# Editing a helical minibinder against a Roseobacteraceae receiver domain

A tryptophan on a target helix was the most distinctive residue of this site, a broad aromatic ring among aliphatic and acidic neighbours. The target was a response regulator receiver domain-containing protein from Roseobacteraceae, possibly just one domain of it, and the binder was a 65-residue miniprotein.

Target sequence: MANDLAGRTVLLVEDEFLVRLDLSWLLEEHGATVVSAGDLAEGLGHADGAWDVALLDVRLPDGDVFPLAEKLAERSVPLVFHSGHARLERLQRRFPGATILAKPSRNEVLVRTLASQAV

Starting binder: SREEEEEELEREYRMLKEMMRRRERSYDAAIEEGDERAAEFAERFMAFIEPLIREVEERLRRLRQ

The predicted pose of the binder on its target:
């Protein structure tokens, strides 16, 4: 069985507990090591880690993810935004190298996207 | 409201059941392939999820009385 994310470390930021749990296990099934955060403050506490890719929900209970995304981008961490019906223009303008996935996304698309972006 | 709480619990229940089904399929595939590590991984997840399912079932039962 191919482990598409084998040896990769993923920062996952998602505010809904069950969604965060499900995504963590999905990524771990594909070989990733996952560190997750449920809000912006927790995510910022992980900003200086060694991440191969970050999967970021855009809206969090304590604010939008942009301060974290900026810190990660400064460190050249590839960003994948997992966004609802948000307009793409602002995200693309602020983070031109980032990938944006609309919610909901199929598991295989999400895994494939993260694998393709991970350095 | 009670109606809003029930809807949220039903949503949580559907999510948990779907998570369980996916891991049951992972377990079955691992057994078929002889991959004991993958089977143990799936079993640990199912064991973690099972009490969450029971909790939601109990809360739904109490709410619907």
């Amino acid at each position: 069985m191919a482990n598409d994310l084998a040896g990769r470390t993923v920062l996952l930021v998602e505010d809904e507990f069950l969604v965060r749990l499900d995504l963590s296990w999905l990524l771990e099934e594909h070989g990733a090591t996952v560190v997750s955060a449920g809000d912006l403050a927790e995510g910022l506490g992980h900003a200086d880690g060694a991440w191969d890719v970050a999967l970021l929900d855009v809206r969090l209970p304590d604010g939008d993810v942009f301060p974290l995304a900026e810190k990660l981008a400064e460190r050249s961490v590839p960003l994948v935004f997992h966004s609802g019906h948000a307009r793409l223009e602002r995200l693309q303008r602020r983070f031109p190298g980032a990938t944006i996935l609309a919610k909901p996304s199929r598991n295989e698309v999400l895994v494939r996207t993260l694998a393709s972006q991970a350095v | 409201s009670r109606e809003e709480e029930e809807e949220e619990l039903e949503r949580e229940y559907r999510m948990l059941k779907e998570m369980m089904r996916r891991r049951e399929r992972s377990y079955d595939a691992a057994i078929e392939e002889g991959d004991e590590r993958a089977a143990e991984f799936a079993e640990r997840f199912m064991a973690f999820i099972e009490p969450l399912i029971r909790e939601v079932e109990e809360r739904l039962r109490r709410l619907r009385q």

All structures and binding changes here came from computational predictions of each variant's interface, and none was measured.

At the start, the binder's first helix laid E12, M15, L16 and M19 across target L18, V19, L21 and D22. Its R11, R22 and R23 formed salt bridges with the target's acids (E16, D22 and E29), and its S26 hydrogen-bonded to E29. From the second helix, binder F41, F45 and F48 covered target L21, W25 and E29. Each variant was made from the best design so far, called the baseline, and compared with it.

## Variant 1: M19R

M19R sharply reduced predicted binding. Binder M19, on the first helix, had rested against target L21 and D22, and with arginine there the complex could not be modelled reliably. Although an acid lay nearby, a charged group was probably a poor substitute for methionine against the leucine.

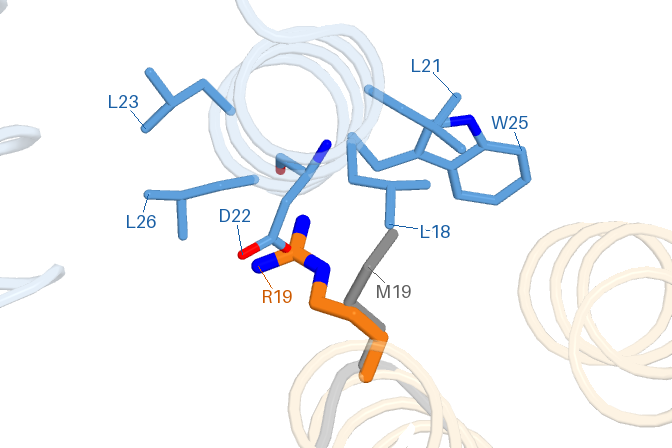
M19R laid onto the earlier pose near target L21, D22 and W25, with the old side chain in gray, the new one in orange and target residues in blue. Here and below, any dashes link polar atoms that lie close in one sampled model; the text counts only contacts that most of the models share.

## Variant 2: M15I

Computed binding went down with M15I. The binder's methionine had covered target L18 and V19, and the variant gave no dependable pose to compare. Isoleucine is also hydrophobic, but it branches next to the backbone, so shape was the likelier problem.

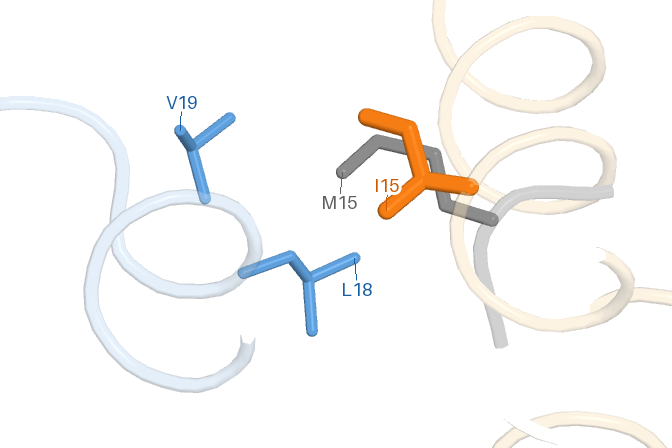
Binder M15I beside target L18 and V19.

## Variant 3: M19L

M19L underperformed in silico. The binder's placement became uncertain, so it was unclear whether leucine kept methionine's contacts with target L21 and D22. The penalty was smaller than with arginine, suggesting that hydrophobicity mattered here but that methionine's reach and flexibility did too.

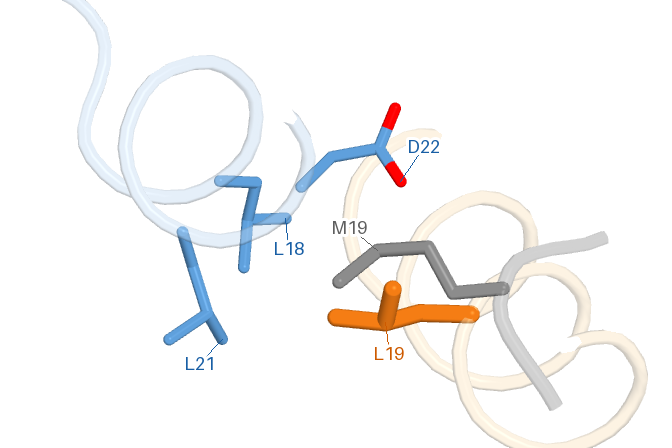
M19L on the binder, facing target L18, L21 and D22.

## Variant 4: R23Q and F41I

Together, R23Q and F41I gave a predicted loss. Binder R23 had paired with target D22 and E29, while F41, on the second helix, had lain against target W25 and E29. No trustworthy complex emerged, and this variant alone could not separate the edits.

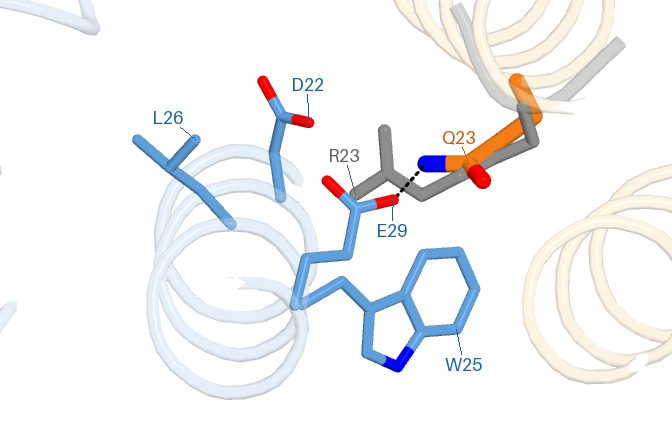
The R23Q edit of this pair, with target D22, W25 and E29.

## Variant 5: R23Q

R23Q alone improved predicted binding and became the baseline. Glutamine gave up arginine's salt bridges to target D22 and E29 and only grazed W25 and E29, so the contacts did not explain the gain. The result did point to F41I as the harmful edit in the previous pair, perhaps because isoleucine lacked a flat ring to set against the tryptophan.

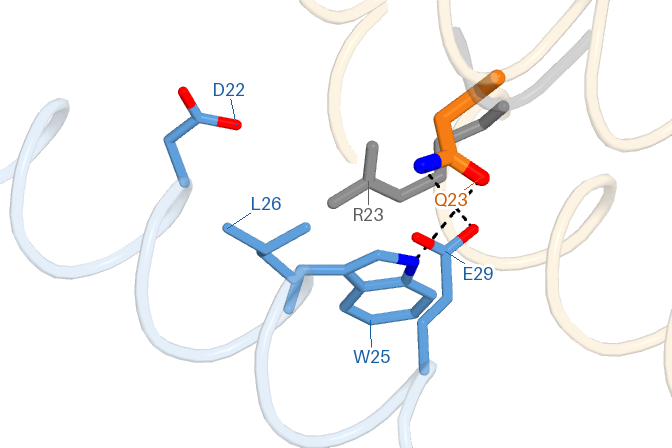
R23Q by itself, near target D22, W25 and E29.

## Variant 6: F41Y

F41Y was computed to be unfavorable. The binder's tyrosine still met target W25 but lost the packing that phenylalanine had made with E29. The added hydroxyl may have been awkward to accommodate there, nudging the ring away.

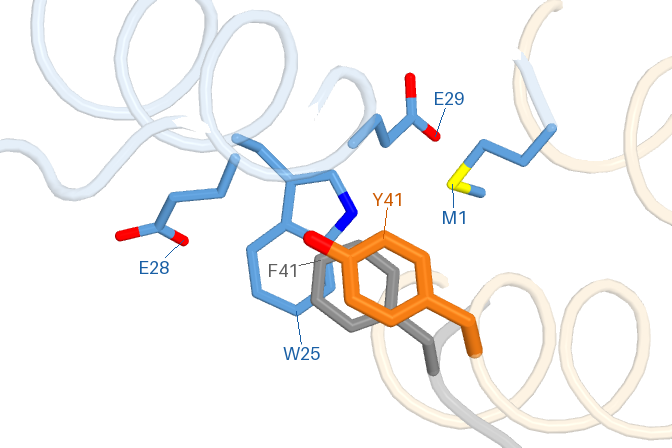
Binder F41Y alongside target W25, E28 and E29.

## Variant 7: R11F and E12I

Combining R11F with E12I brought a large predicted loss. Early in the first helix, binder R11 had formed a salt bridge with target E16, and E12 had leaned on target L18. Phenylalanine could not supply that charge pairing, a plausible cost, but with simultaneous edits and no reliable structure the cause stayed open.

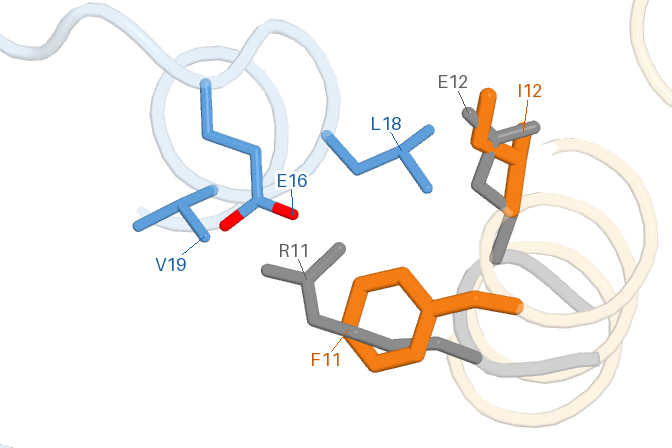
R11F and E12I opposite target E16, L18 and V19.

## Variant 8: Q23H

With Q23H, predicted binding was reduced. The binder's glutamine had brushed target W25 and E29, and histidine made similarly faint contact with D22 and E29. Such marginal contacts offered little explanation, and Q23 stayed.

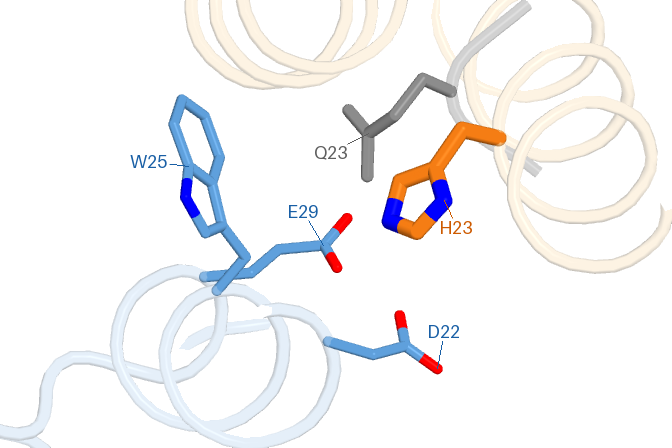
Binder Q23H near target D22, W25 and E29.

## Variant 9: R22K, F45L and L52V

Computed binding fell steeply with R22K, F45L and L52V. In the baseline, binder R22 paired with target D22, F45 covered target L21 and W25, and L52 just reached L21. Each replacement kept the general chemistry in a smaller side chain, so lost reach may have added up, although the pose was too uncertain to check.

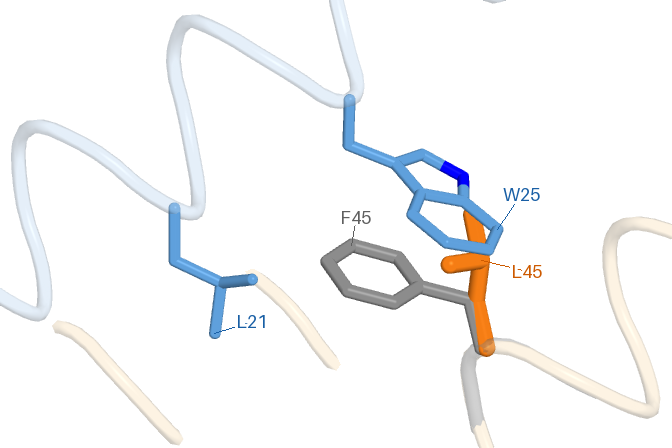
F45L superimposed on the earlier pose, with target L21 and W25.

## Variant 10: E12Q, M19E and F45E

The set E12Q, M19E and F45E underperformed badly in silico. Binder E12 had contacted target L18, while M19 and F45 had shared the surface around target L21, D22 and W25. No credible binding geometry remained. Putting carboxylates on a hydrophobic patch bordered by acids probably cost packing and added repulsion, though no edit was isolated.

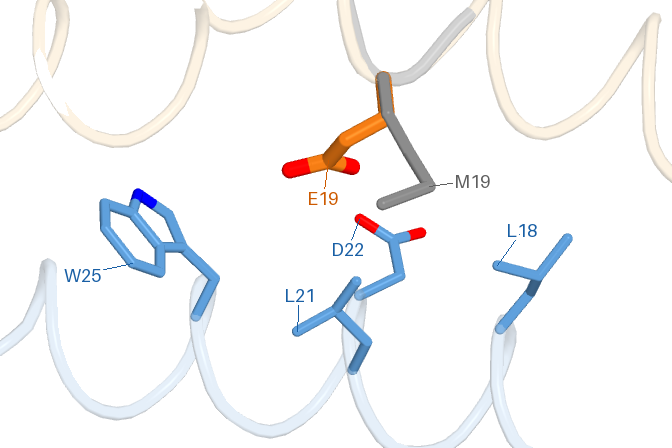
M19E laid onto the earlier pose among target L18, L21, D22 and W25.

## Variant 11: F45K and F48I

F45K with F48I produced a predicted gain, and both were carried forward. The binder's phenylalanines had both touched target L21, with F45 also on W25. Now K45 lay along W25 and formed a salt bridge with target E29, and I48 also settled against W25. Binder M19 and I49 picked up contact with the tryptophan, while F41 lost its contacts with W25 and E29.

Lysine plausibly suited this spot because its hydrocarbon stem can cover a ring while its amine reaches an acid. The credit nevertheless belonged to the pair.

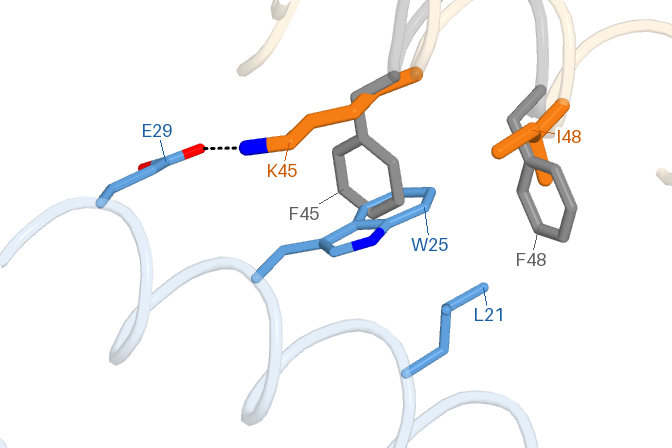
F45K and F48I with target L21, W25 and E29.

## Variant 12: R22P

R22P was computed to be strongly unfavorable. The salt bridge from binder R22 to target D22 disappeared, and proline made no lasting contact in its place. A hydrogen bond that binder Q23 made to target E29 in this baseline also vanished. Proline lacks a backbone amide hydrogen, so it probably distorted the first helix as well as removing a charge.

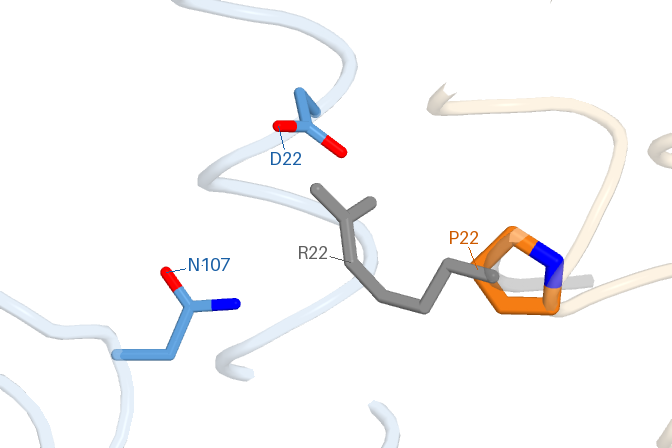
Binder R22P with target D22 and N107.

## Variant 13: K45L

Predicted binding dropped heavily with K45L. Binder K45 had engaged both target W25 and E29, and the leucine variant could not be placed with confidence. Leucine could in principle cover a ring but had no charge to offer the glutamate, which suggested that the salt bridge mattered in this arrangement.

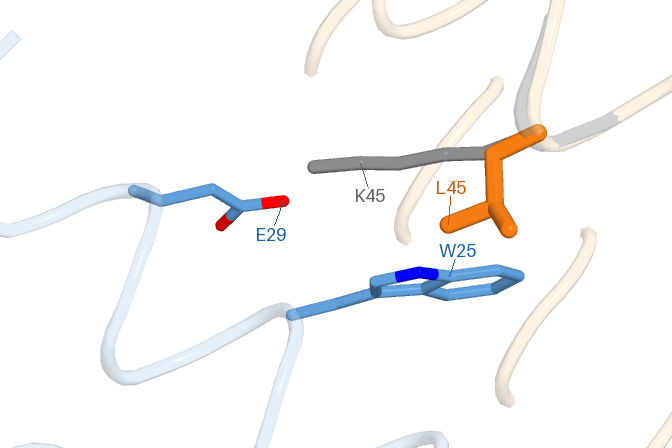
K45L overlaid on the earlier pose beside target W25 and E29.

## Variant 14: K45M and L52I

K45M plus L52I led to a large predicted loss. Binder L52 had only skimmed target L18, whereas K45 had spanned target W25 and E29. Methionine roughly mimics lysine's shape without its charge, so the result fitted a need for the salt bridge. The accompanying edit and an unresolved pose kept that reading tentative.

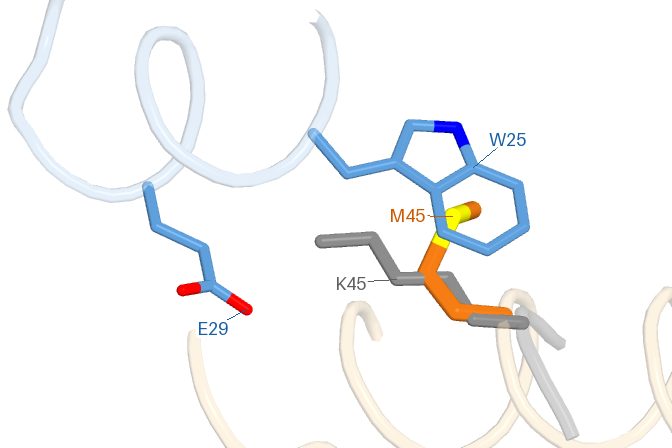
Binder K45M next to target W25 and E29.

## Variant 15: M15I

On the current baseline, M15I again lowered computed binding. This time the contacts could be compared: the binder's methionine reached target L18, V19 and D22, while isoleucine kept only L18. The shorter, beta-branched side chain apparently could not span the patch.

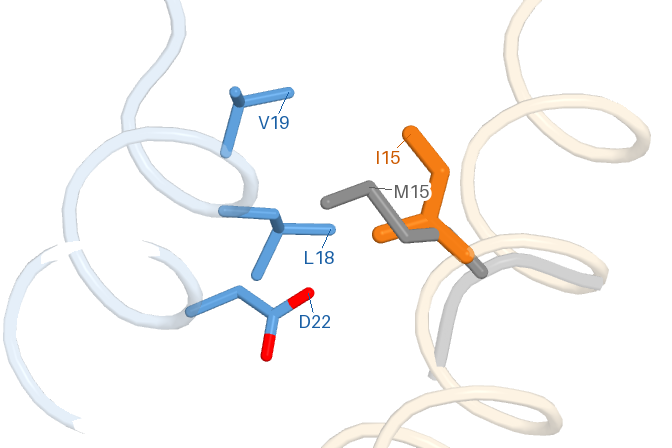
M15I facing target L18, V19 and D22.

## Variant 16: S26L

S26L greatly improved predicted binding and joined the baseline. Binder S26, late in the first helix, no longer had a persistent target contact, whereas leucine rested against target E29. Binder R22 also gained a salt bridge to E29 and a hydrogen bond to the backbone of target D22.

Glutamate has methylene groups that a hydrophobic neighbour can cover, and leucine favors helices more than serine does. Either effect might have steadied the nearby polar contacts.

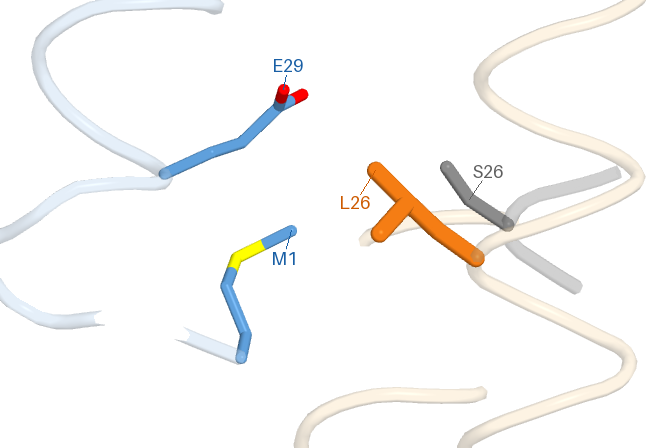
Binder S26L with target M1 and E29.

## Variant 17: I49R

I49R sent computed binding far down. Binder I49, on the second helix, had sat against target W25, and the variant had no well-defined bound position. Arginine can stack on tryptophan, but here its length and charge probably fitted poorly among the hydrophobic side chains around the ring.

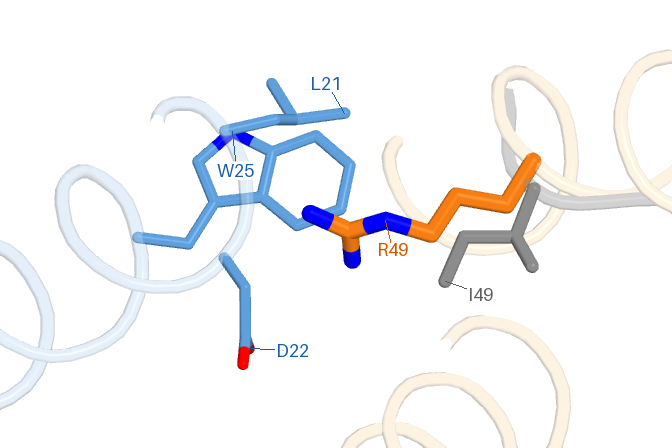
I49R placed on the earlier pose near target L21, D22 and W25.

## Variant 18: M19Q, K45W and I49V

M19Q, K45W and I49V together were computed to be highly unfavorable. All the replaced binder residues had touched target W25, with M19 also on L21 and D22 and K45 paired with E29. Added polarity at 19, bulk without charge at 45 and a smaller side chain at 49 could each have hurt, and there was no dependable structure to tell them apart.

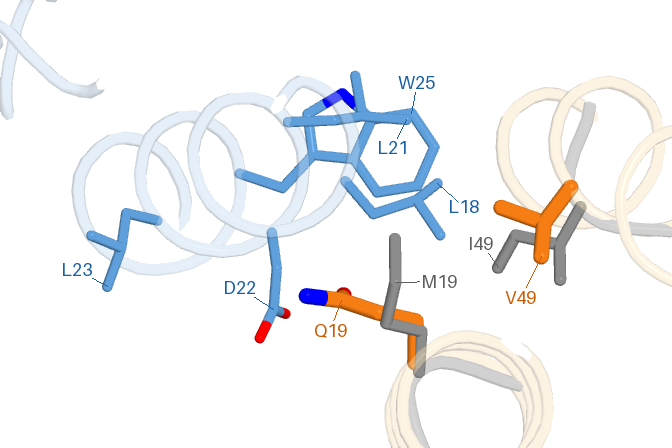
M19Q and I49V laid onto the earlier pose, with target L18, L21, D22 and W25.

## Variant 19: E4A, M15L and I49L

The variant carrying E4A, M15L and I49L outperformed the baseline in silico, and all its edits were kept. Binder M15 had been touching target L18 and V19, and leucine held these while also reaching D22. Binder L49 stayed on target W25 as isoleucine had, and position 4 made no stable contact before or after.

Better packing at 15 was one possible cause, and greater helix propensity at 4 and 49 was another. No single edit could be credited.

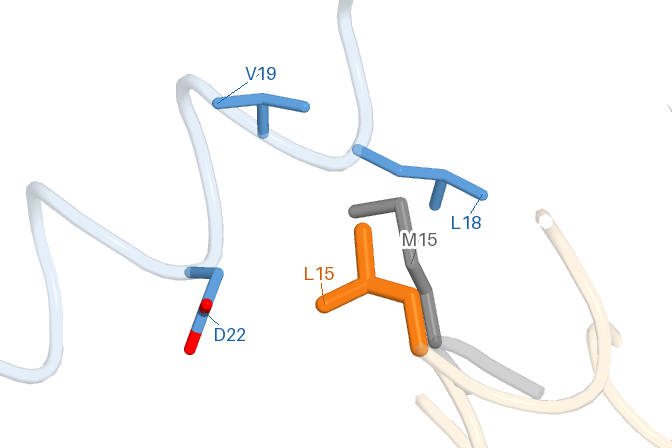
Binder M15L against target L18, V19 and D22.

## The final design

Variant 19 was the best overall, with predicted binding far above the start and a confidently modelled interface. It carried E4A, M15L, R23Q, S26L, F45K, F48I and I49L.

Final binder: SREAEEEELEREYRLLKEMMRRQERLYDAAIEEGDERAAEFAERKMAILEPLIREVEERLRRLRQ

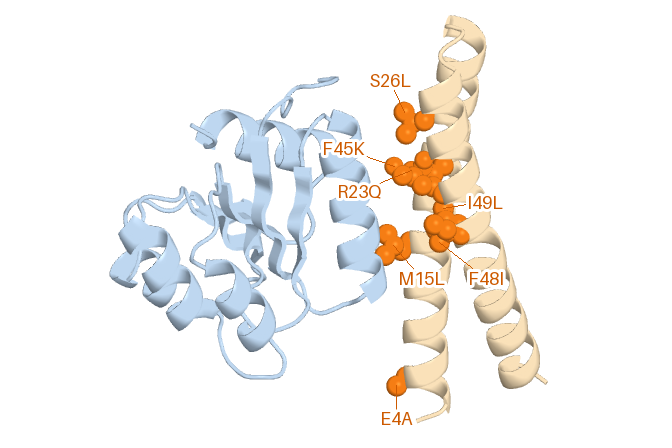
The whole final complex, with the target in pale blue, the binder in pale orange and side chains that differ from the start as orange spheres.

## What this target wanted from a binder

The predictions favored aliphatic packing along the target helix. Binder M19 sat at the centre, on target L21, D22 and W25, and every variant that replaced it underperformed. Binder I48 and L49 also packed against W25. Around target L18 and V19, binder position 15 was better served by leucine or methionine than by isoleucine, with binder E12 and L16 adding contact to L18.

The target's acids were met mostly by long, basic side chains: binder R11 at target E16, binder R22 at target D22 and E29, and binder K45 reaching across W25 to E29. More charge was not always favored, however. Glutamine beat both arginine and histidine at binder position 23, and the only large predicted gain in a single step came from leucine at 26, packed against E29.

The predictions argued against charged residues at binder positions 19 and 49, proline at 22, and uncharged replacements for K45 once it had paired with E29. They favored a binder that covered the tryptophan and its neighbouring leucines with well-fitting hydrocarbon and kept its positive charges within reach of the target's acids.